The target is an LprI N-terminal domain-containing protein from Undibacterium, named for a domain of the lysozyme inhibitor LprI. The site is a helical surface, and the binder is a nanobody, a single antibody domain with three variable loops, CDR1 to CDR3. All structures and changes in binding described here are computational predictions rather than experimental observations.

Target sequence: MKLNSLFIRAVWCCVAVYPAQWSYAGEQPDELKIIAVQVHAMDTQYPVNSIHTNEEAESIVTQSEALQQRLQNWYVSAERHCYDLFFVNNCLKQIKIDRRQYLPTLQRMEIEAKAVQRQLRIIARDQELAQKQTK

Starting nanobody: QVQLQESGGGLVQAGGSLRLSCAASGNTSSILATGWYRQAPGKEREFVAAIARSGFAEYADSVKGRFTISRDNAKNTVYLQMNSLKPEDTAVYYCASEDGRYWGQGTQVTVSS

Computed backbone of the complex, before any changes:
Amino acid sequence: MKLNSLFIRAVWCCVAVYPAQWSYAGEQPDELKIIAVQVHAMDTQYPVNSIHTNEEAESIVTQSEALQQRLQNWYVSAERHCYDLFFVNNCLKQIKIDRRQYLPTLQRMEIEAKAVQRQLRIIARDQELAQKQTK
Amino acid sequence: QVQLQESGGGLVQAGGSLRLSCAASGNTSSILATGWYRQAPGKEREFVAAIARSGFAEYADSVKGRFTISRDNAKNTVYLQMNSLKPEDTAVYYCASEDGRYWGQGTQVTVSS
Repeated sequence: MKLNSLFIRAVWCCVAVYPAQWSYAGEQPDELKIIAVQVHAMDTQYPVNSIHTNEEAESIVTQSEALQQRLQNWYVSAERHCYDLFFVNNCLKQIKIDRRQYLPTLQRMEIEAKAVQRQLRIIARDQELAQKQTK
Repeated sequence: QVQLQESGGGLVQAGGSLRLSCAASGNTSSILATGWYRQAPGKEREFVAAIARSGFAEYADSVKGRFTISRDNAKNTVYLQMNSLKPEDTAVYYCASEDGRYWGQGTQVTVSS
């Protein structure tokens, strides 16, 4: 798209800039905004070391995996759009930066949630073994 | 589970304003963010604005500067203040949880020239 092309934005000394947001966002720029709100909401609700129950962990794994898939789908579409632009390499660099804004947060939450699930399974097994040894 | 109910739609002349409300009821603690979407006849549904429980918000470029999303956590209600309305804003407006699980039934907004 216009996507920025416009810069033609010649005033800007060529492509100067391509502020991350429009020139390179692909054909669905609103998708990244939707993802951003959801990631901020989850990060606020589940900061580091805040996941304690199996119900929380299951919900977070489900939501994080869905958002990671949504972010990947956006990335593939944005990458395809980059190849339609004159400044392909700048576009490709910018969408990697945009993805990095959200992907580590989602991965952190997933890793923590899965660790909680593993710990709860170990605790439950150890309690069963201890109970069976009571006589 | 959760029910979402939109209100505030109607007919307004271009340049006018409307305020939409999205009231949530039920187990609302599971909703971390709420969004507004709209669909005009013959077009795909498009994002308008969304707000996280924390107040962090995003807007579609076509409405930025004219629309403001806000929330009242005590009332479990999200608002969309729509100013400087244009005929292009005519659509059915839906509120939805950001995970896509819960949608309202929609409220019609019609902007006449």

Residues are numbered sequentially along each chain, not by an antibody scheme. At the start, the nanobody's framework residues Tyr37 and Phe47 lie against target Ile34, and its Asp61 forms a salt bridge with target Lys33. CDR2 covers target Val37, His40 and Ala41, CDR1 reaches target Ala41, Met42 and Gln45, and CDR3 meets target Gln38.

Each candidate makes one swap in the incumbent, the best nanobody so far.

## Candidate 1: Tyr59→Phe

Binder Tyr59, in CDR2, makes a backbone hydrogen bond with target Lys33, and the swap removes its ring hydroxyl. Computed binding goes down, so the starting design stays. Phe59 keeps the backbone bond, which leaves the loss unexplained by the contacts.

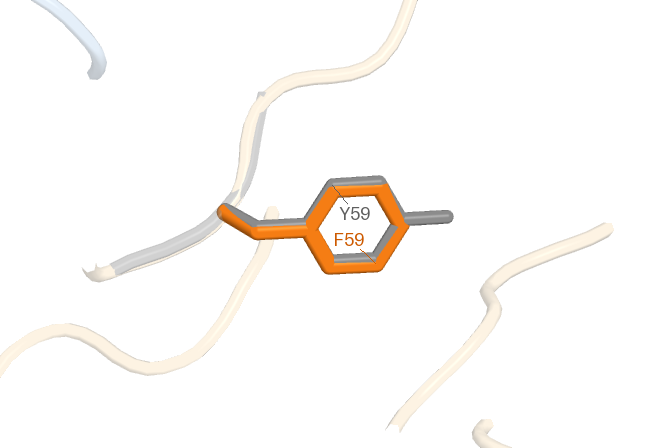
Tyr59→Phe, with the old side chain gray and the new orange; target residues, blue in the close-ups, are here too distant to be drawn. Each close-up shows one of several predicted models, with close polar atoms joined by dashes; some don't hold up in repeat predictions, and the text doesn't count them.

## Candidate 2: Ala52→Arg

Ala52 in CDR2 rests against target Ala41, and arginine replaces its methyl group with a long, charged chain. The swap is expected to reduce affinity sharply and is discarded. The model finds no reliable placement for the nanobody. Two facing alanines let backbones approach closely, so there is probably no room for arginine.

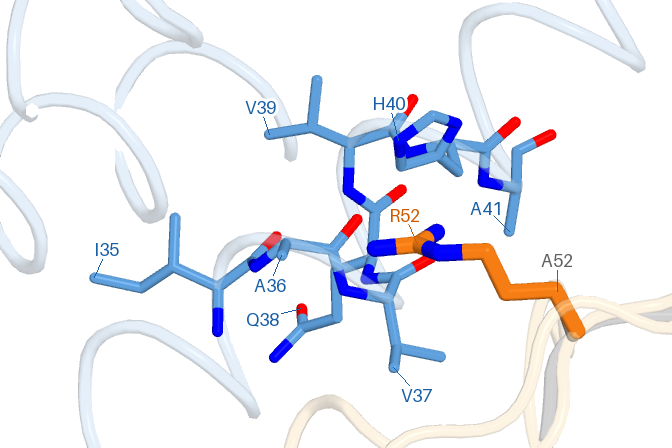
Ala52→Arg, overlaid on the earlier pose beside target residues Ile35 through Ala41.

## Candidate 3: Phe56→Met

Phe56 in CDR2 lays its ring against target Val37 and His40. Methionine is also hydrophobic, but flexible and not aromatic. Computed binding goes down steeply, and phenylalanine stays. With no trustworthy complex to inspect, the tentative reading is that this patch needs a broad, rigid surface as well as nonpolar character.

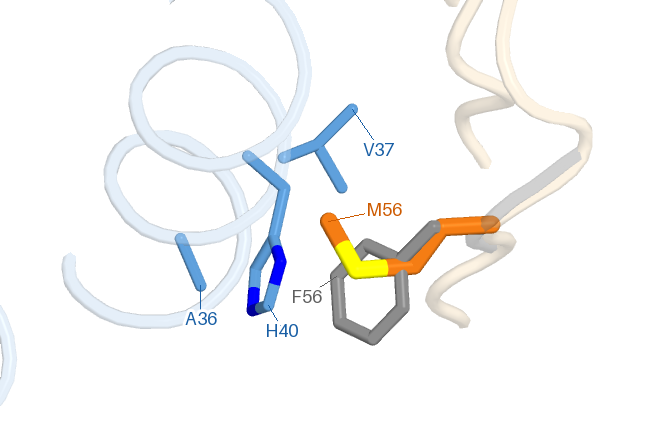
Phe56→Met, overlaid on the earlier pose with target Ala36, Val37 and His40.

## Candidate 4: Ala33→Pro

The nanobody's Ala33, in CDR1, only grazes target Val37 and Ala41. Proline here is expected to reduce affinity greatly and is not kept. The binding geometry becomes uncertain. Proline restricts the backbone and removes its amide hydrogen, so it may distort the loop that positions the neighboring binder residue, Leu32.

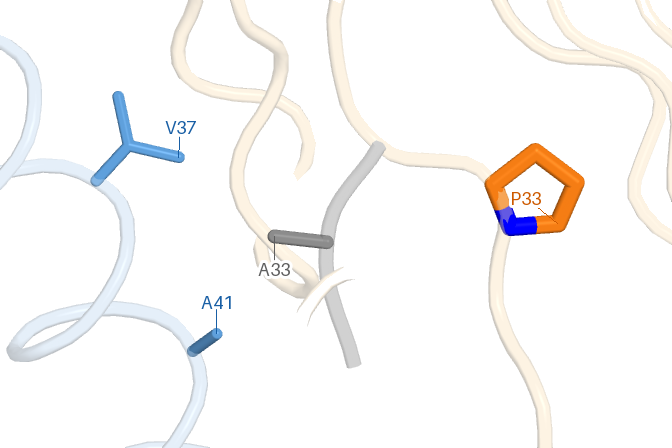
Ala33→Pro, superimposed on the earlier pose near target Val37 and Ala41.

## Candidate 5: Phe56→Tyr

This swap adds a hydroxyl to the CDR2 ring that lies on target Val37 and His40. Computed binding goes up, and the candidate becomes the incumbent.

Tyr56 keeps both contacts and also reaches target Ala36. Elsewhere, binder Ser54 settles against target Thr44, while binder Leu32 loses its contact with target Ala41. Tyrosine preserves the flat face and adds a polar tip, and the gain may come from its longer reach together with a small resettling along the helix.

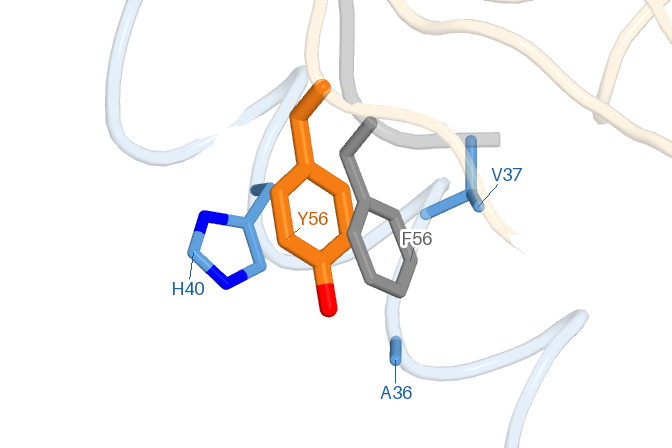
Phe56→Tyr with target Ala36, Val37 and His40.

## Candidate 6: Asp99→Asn

Asp99 in CDR3 has only a glancing contact with target Gln38. Asparagine keeps its shape and removes its charge. Computed binding is essentially unchanged, so the incumbent keeps aspartate.

Asn99 forms a hydrogen bond with target Arg70. Binder Leu32 regains target Ala41, and binder Ser54 trades its contact with target Thr44 for a hydrogen bond to target His40. New hydrogen bonds may bring little net benefit when the groups involved must give up bonds to water.

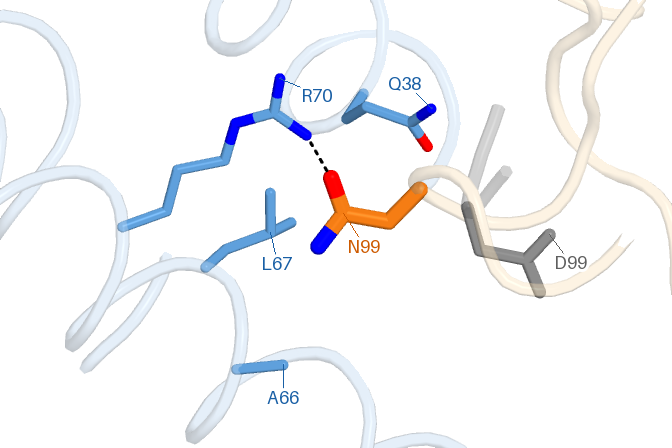
Asp99→Asn with target Gln38, Ala66, Leu67 and Arg70.

## Candidate 7: Tyr56→His

Binder Tyr56 now covers target Ala36, Val37 and His40, and histidine offers a smaller, more polar ring. The change is expected to reduce affinity substantially, so tyrosine remains. No dependable bound arrangement emerges. Aromaticity alone seems insufficient, perhaps because histidine is a poorer cover for the target's nonpolar alanine and valine.

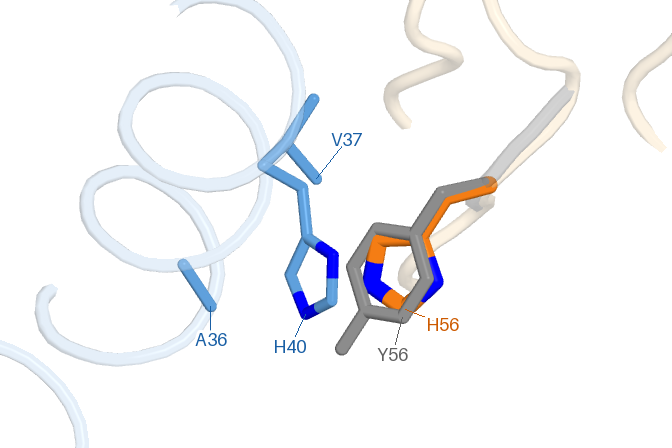
Tyr56→His, overlaid on the earlier pose with target Ala36, Val37 and His40.

## Candidate 8: Arg53→Ser

Arg53 in CDR2 just brushes target Gln45. Serine takes away its positive charge and most of its length. Computed binding holds about level, and the swap is not adopted. Ser53 makes only a marginal contact with target Ala41, suggesting that neither side chain carries much of the interface.

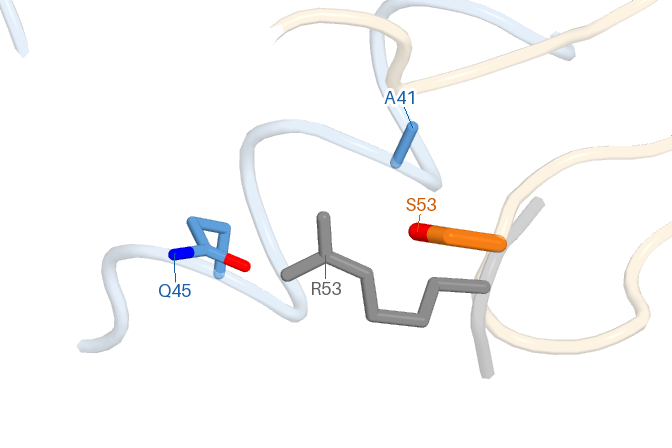
Arg53→Ser with target Ala41 and Gln45.

## Candidate 9: Tyr56→Ala

Alanine removes the whole binder ring that spans target Ala36, Val37 and His40. Computed binding goes far down, leaving the incumbent in place. The model cannot settle on a complex, plausibly because a lone methyl group leaves most of this patch uncovered.

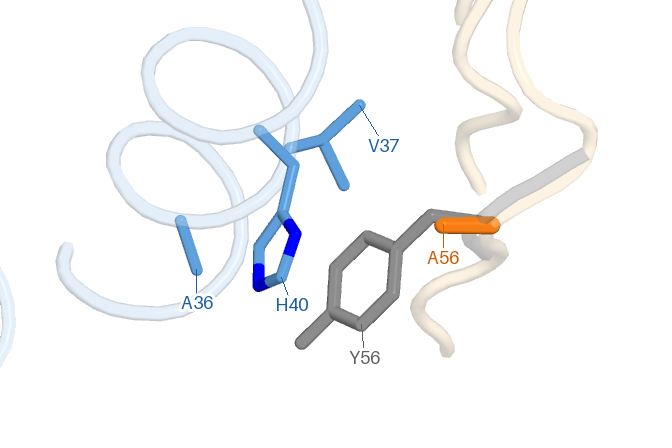
Tyr56→Ala, superimposed on the earlier pose with target Ala36, Val37 and His40.

## Candidate 10: Ala52→Pro

Binder Ala52, opposite target Ala41, becomes proline, which is compact but cyclic. This is expected to reduce affinity by a wide margin, and alanine is retained. The nanobody's position on the target is unresolved. As with arginine, added bulk may crowd a close fit, and proline could also bend CDR2 out of shape.

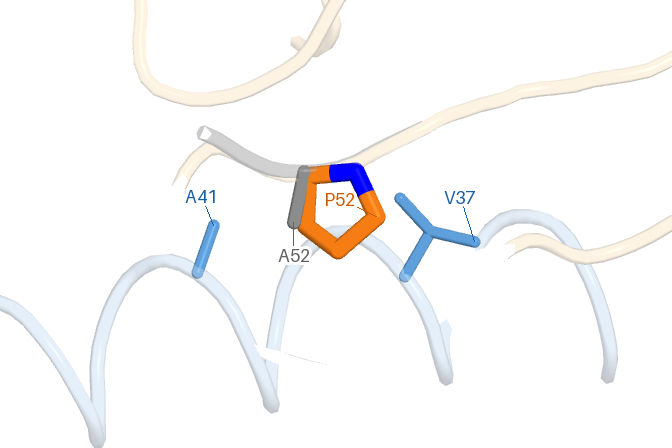
Ala52→Pro, overlaid on the earlier pose near target Val37 and Ala41.

## Candidate 11: Leu32→Thr

In the incumbent, Leu32 of CDR1 leans on target Met42 and Gln45. With the shorter, more polar threonine, computed binding goes down sharply, and the candidate is dropped. Its contacts cannot be assigned reliably. Leucine is a natural hydrophobic partner for methionine, and threonine probably supplies too little nonpolar surface at that distance.

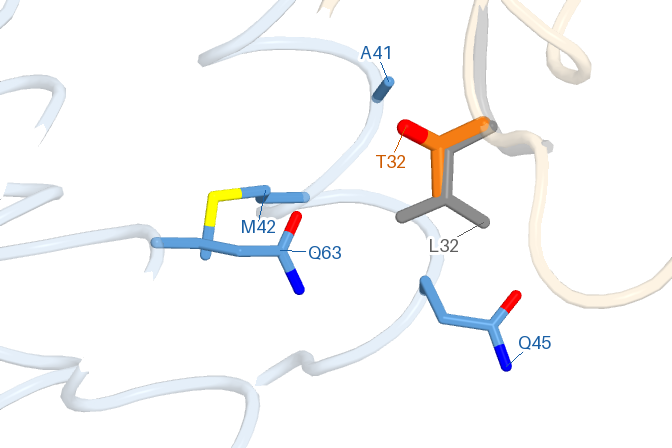
Leu32→Thr, overlaid on the earlier pose with target Ala41, Met42, Gln45 and Gln63.

## Candidate 12: Glu58→Val

Glu58 in CDR2 lies against target Lys33 and Val37. Valine replaces the acid with a branched hydrocarbon. Expected affinity is about the same, so the incumbent stands.

Val58 touches the same two target residues. Binder Leu32 regains target Ala41, while binder Phe47 loses target Lys33. Although glutamate beside lysine suggests a charge pair, this result implies that nonpolar packing can serve about as well.

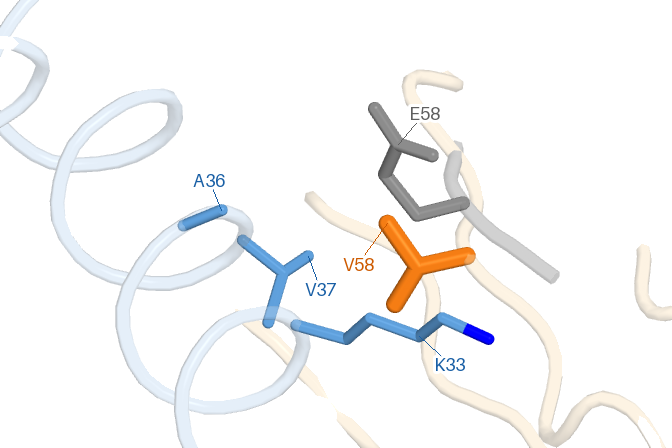
Glu58→Val with target Lys33, Ala36 and Val37.

## Candidate 13: Ser54→Thr

Ser54 in CDR2 sits against target Thr44. Threonine keeps the hydroxyl and adds a methyl group. The swap is expected to reduce affinity severely and is set aside. No convincing bound structure is predicted. A branch so near the backbone may crowd the target helix or disfavor the loop's turn.

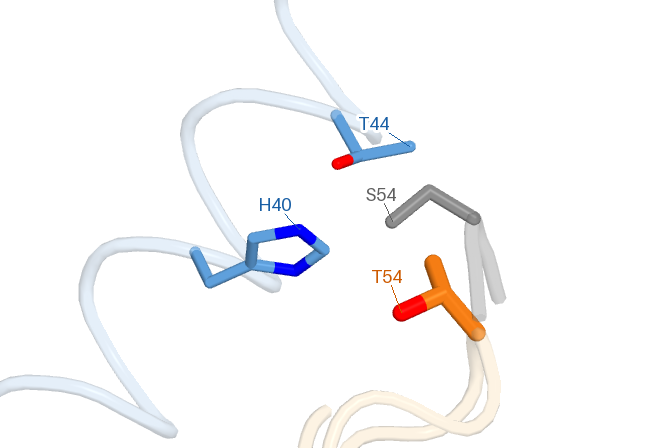
Ser54→Thr with target His40 and Thr44.

## Candidate 14: Leu32→Gln

Glutamine puts a polar amide where binder Leu32 meets target Met42 and Gln45. Computed binding goes down heavily, so leucine stays. The resulting complex is too uncertain to interpret. Since glutamine has ample length yet fares poorly like threonine, leucine's hydrophobic tip is likely what matters.

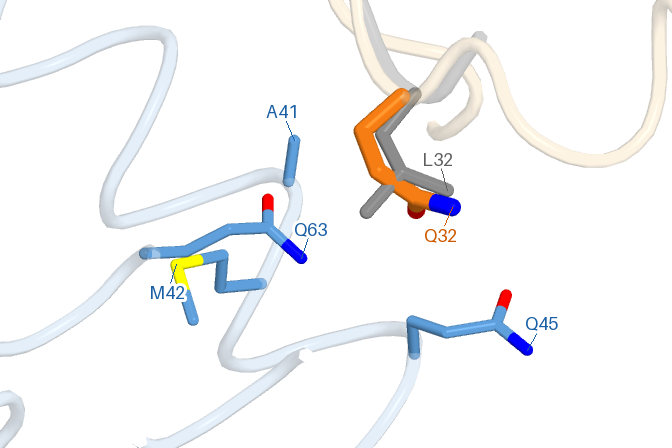
Leu32→Gln, superimposed on the earlier pose with target Ala41, Met42, Gln45 and Gln63.

## Candidate 15: Ile51→Leu

Ile51 in CDR2 hardly reaches target Val37, and leucine has the same atoms with different branching. The swap is expected to reduce affinity greatly and is rejected. The model gives no secure placement, and so faint an original contact does not explain the loss. Isoleucine may support the loop from within the nanobody.

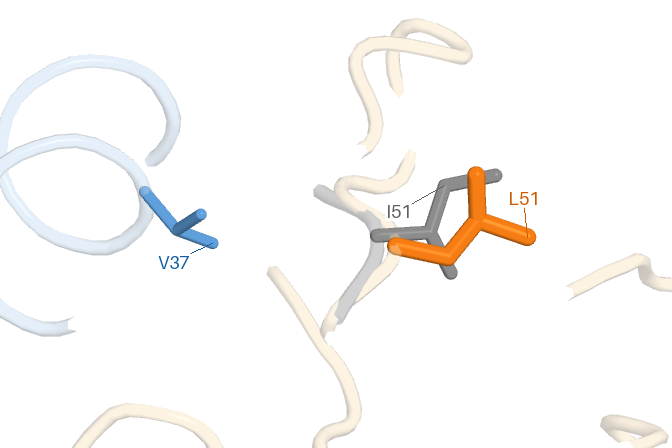
Ile51→Leu with target Val37.

## Candidate 16: Glu58→Asp

Aspartate shortens binder Glu58, which touches target Lys33 and Val37, by one methylene while preserving its charge. Computed binding goes down steeply, and glutamate remains. There is no reliable geometry to examine. Given that valine is tolerated, aspartate probably offers too little hydrocarbon and holds its charge too near the target's Val37.

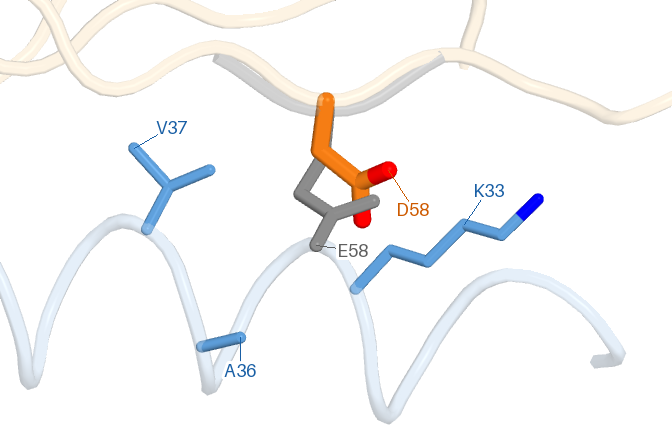
Glu58→Asp, overlaid on the earlier pose with target Lys33, Ala36 and Val37.

## Candidate 17: Tyr56→Gln

A flexible amide replaces the binder ring lying across target Ala36, Val37 and His40. This is expected to reduce affinity strongly, so the incumbent is unchanged. The binding mode is again undetermined. Hydrogen-bonding ability apparently cannot replace the six-membered ring that phenylalanine and tyrosine share.

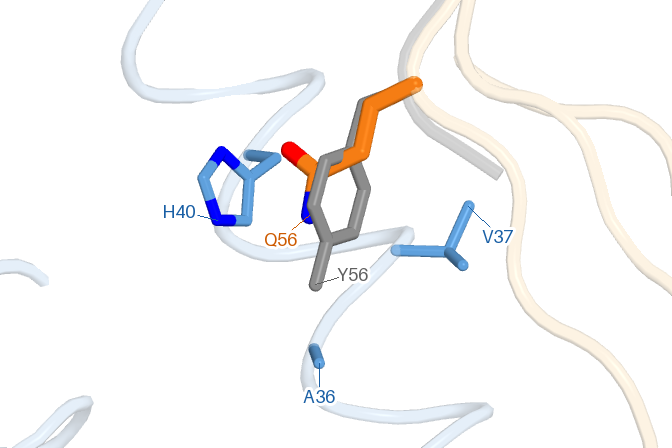
Tyr56→Gln, overlaid on the earlier pose with target Ala36, Val37 and His40.

## Candidate 18: Glu98→Thr

Glu98 in CDR3 rests against target Gln38 and makes a backbone hydrogen bond with it. Threonine is shorter, branched and uncharged. Computed binding goes up, making this candidate the incumbent.

Thr98 still touches target Gln38, adds a contact with target Ile34, and has its backbone hydrogen bond with target Arg70 instead. Binder Ser54 also gains a hydrogen bond to target His40. Threonine's methyl group plausibly suits the nonpolar isoleucine better than a carboxylate does, although the rearranged hydrogen bonds may contribute too.

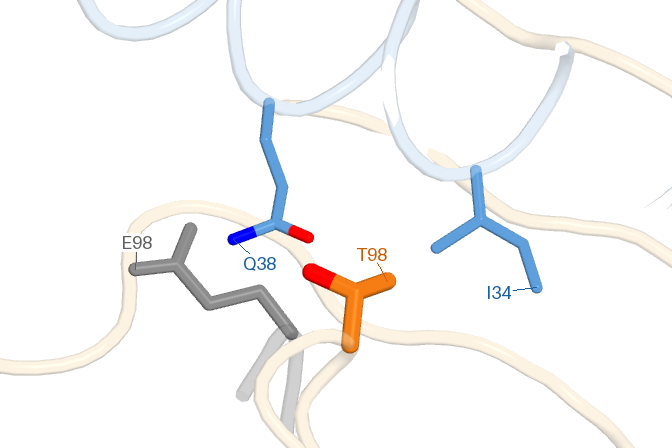
Glu98→Thr with target Ile34 and Gln38, the old binder overlaid on the new pose.

## The resulting design

The best design overall carries Phe56→Tyr and Glu98→Thr. Together they are expected to enhance affinity greatly over the starting nanobody, though confidence in the predicted interface is only moderate.

Final nanobody: QVQLQESGGGLVQAGGSLRLSCAASGNTSSILATGWYRQAPGKEREFVAAIARSGYAEYADSVKGRFTISRDNAKNTVYLQMNSLKPEDTAVYYCASTDGRYWGQGTQVTVSS

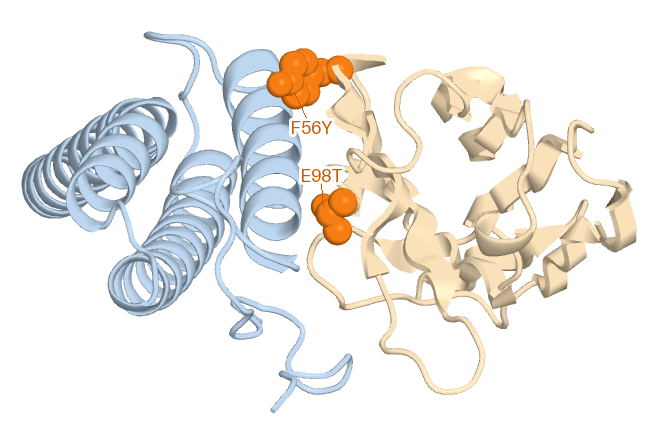
The whole final complex, with the target pale blue, the binder pale orange and the side chains that differ from the start as orange spheres.

## What this target wants from a binder

The predictions favor a close fit along the target helix from Asp30 to Thr44, with CDR2 at its center. Binder position 56 does best with a six-membered aromatic ring over target Val37 and His40, tyrosine ahead of phenylalanine. Small binder residues accompany it: Ala52 against target Ala41, and Ser54 beside target His40 and Thr44.

Around that center, the model prefers nonpolar surface of suitable reach. On the binder, this means leucine at 32 for target Met42, glutamate or valine at 58 for target Lys33 and Val37, and threonine over glutamate at 98 for target Ile34 and Gln38. Binder Phe47, Ala50 and the Asp61 salt bridge also belong to the final interface, but no swap tests them. Binder positions 53 and 99 each tolerate the one alternative tried.

The predictions argue against enlarging binder residues 52 or 54, putting proline at 33 or 52, making 32 polar, giving up the six-membered ring at 56, or shortening 58 to aspartate. They also favor keeping binder Ile51 and Tyr59, where even conservative swaps lower computed binding for reasons the contacts do not reveal.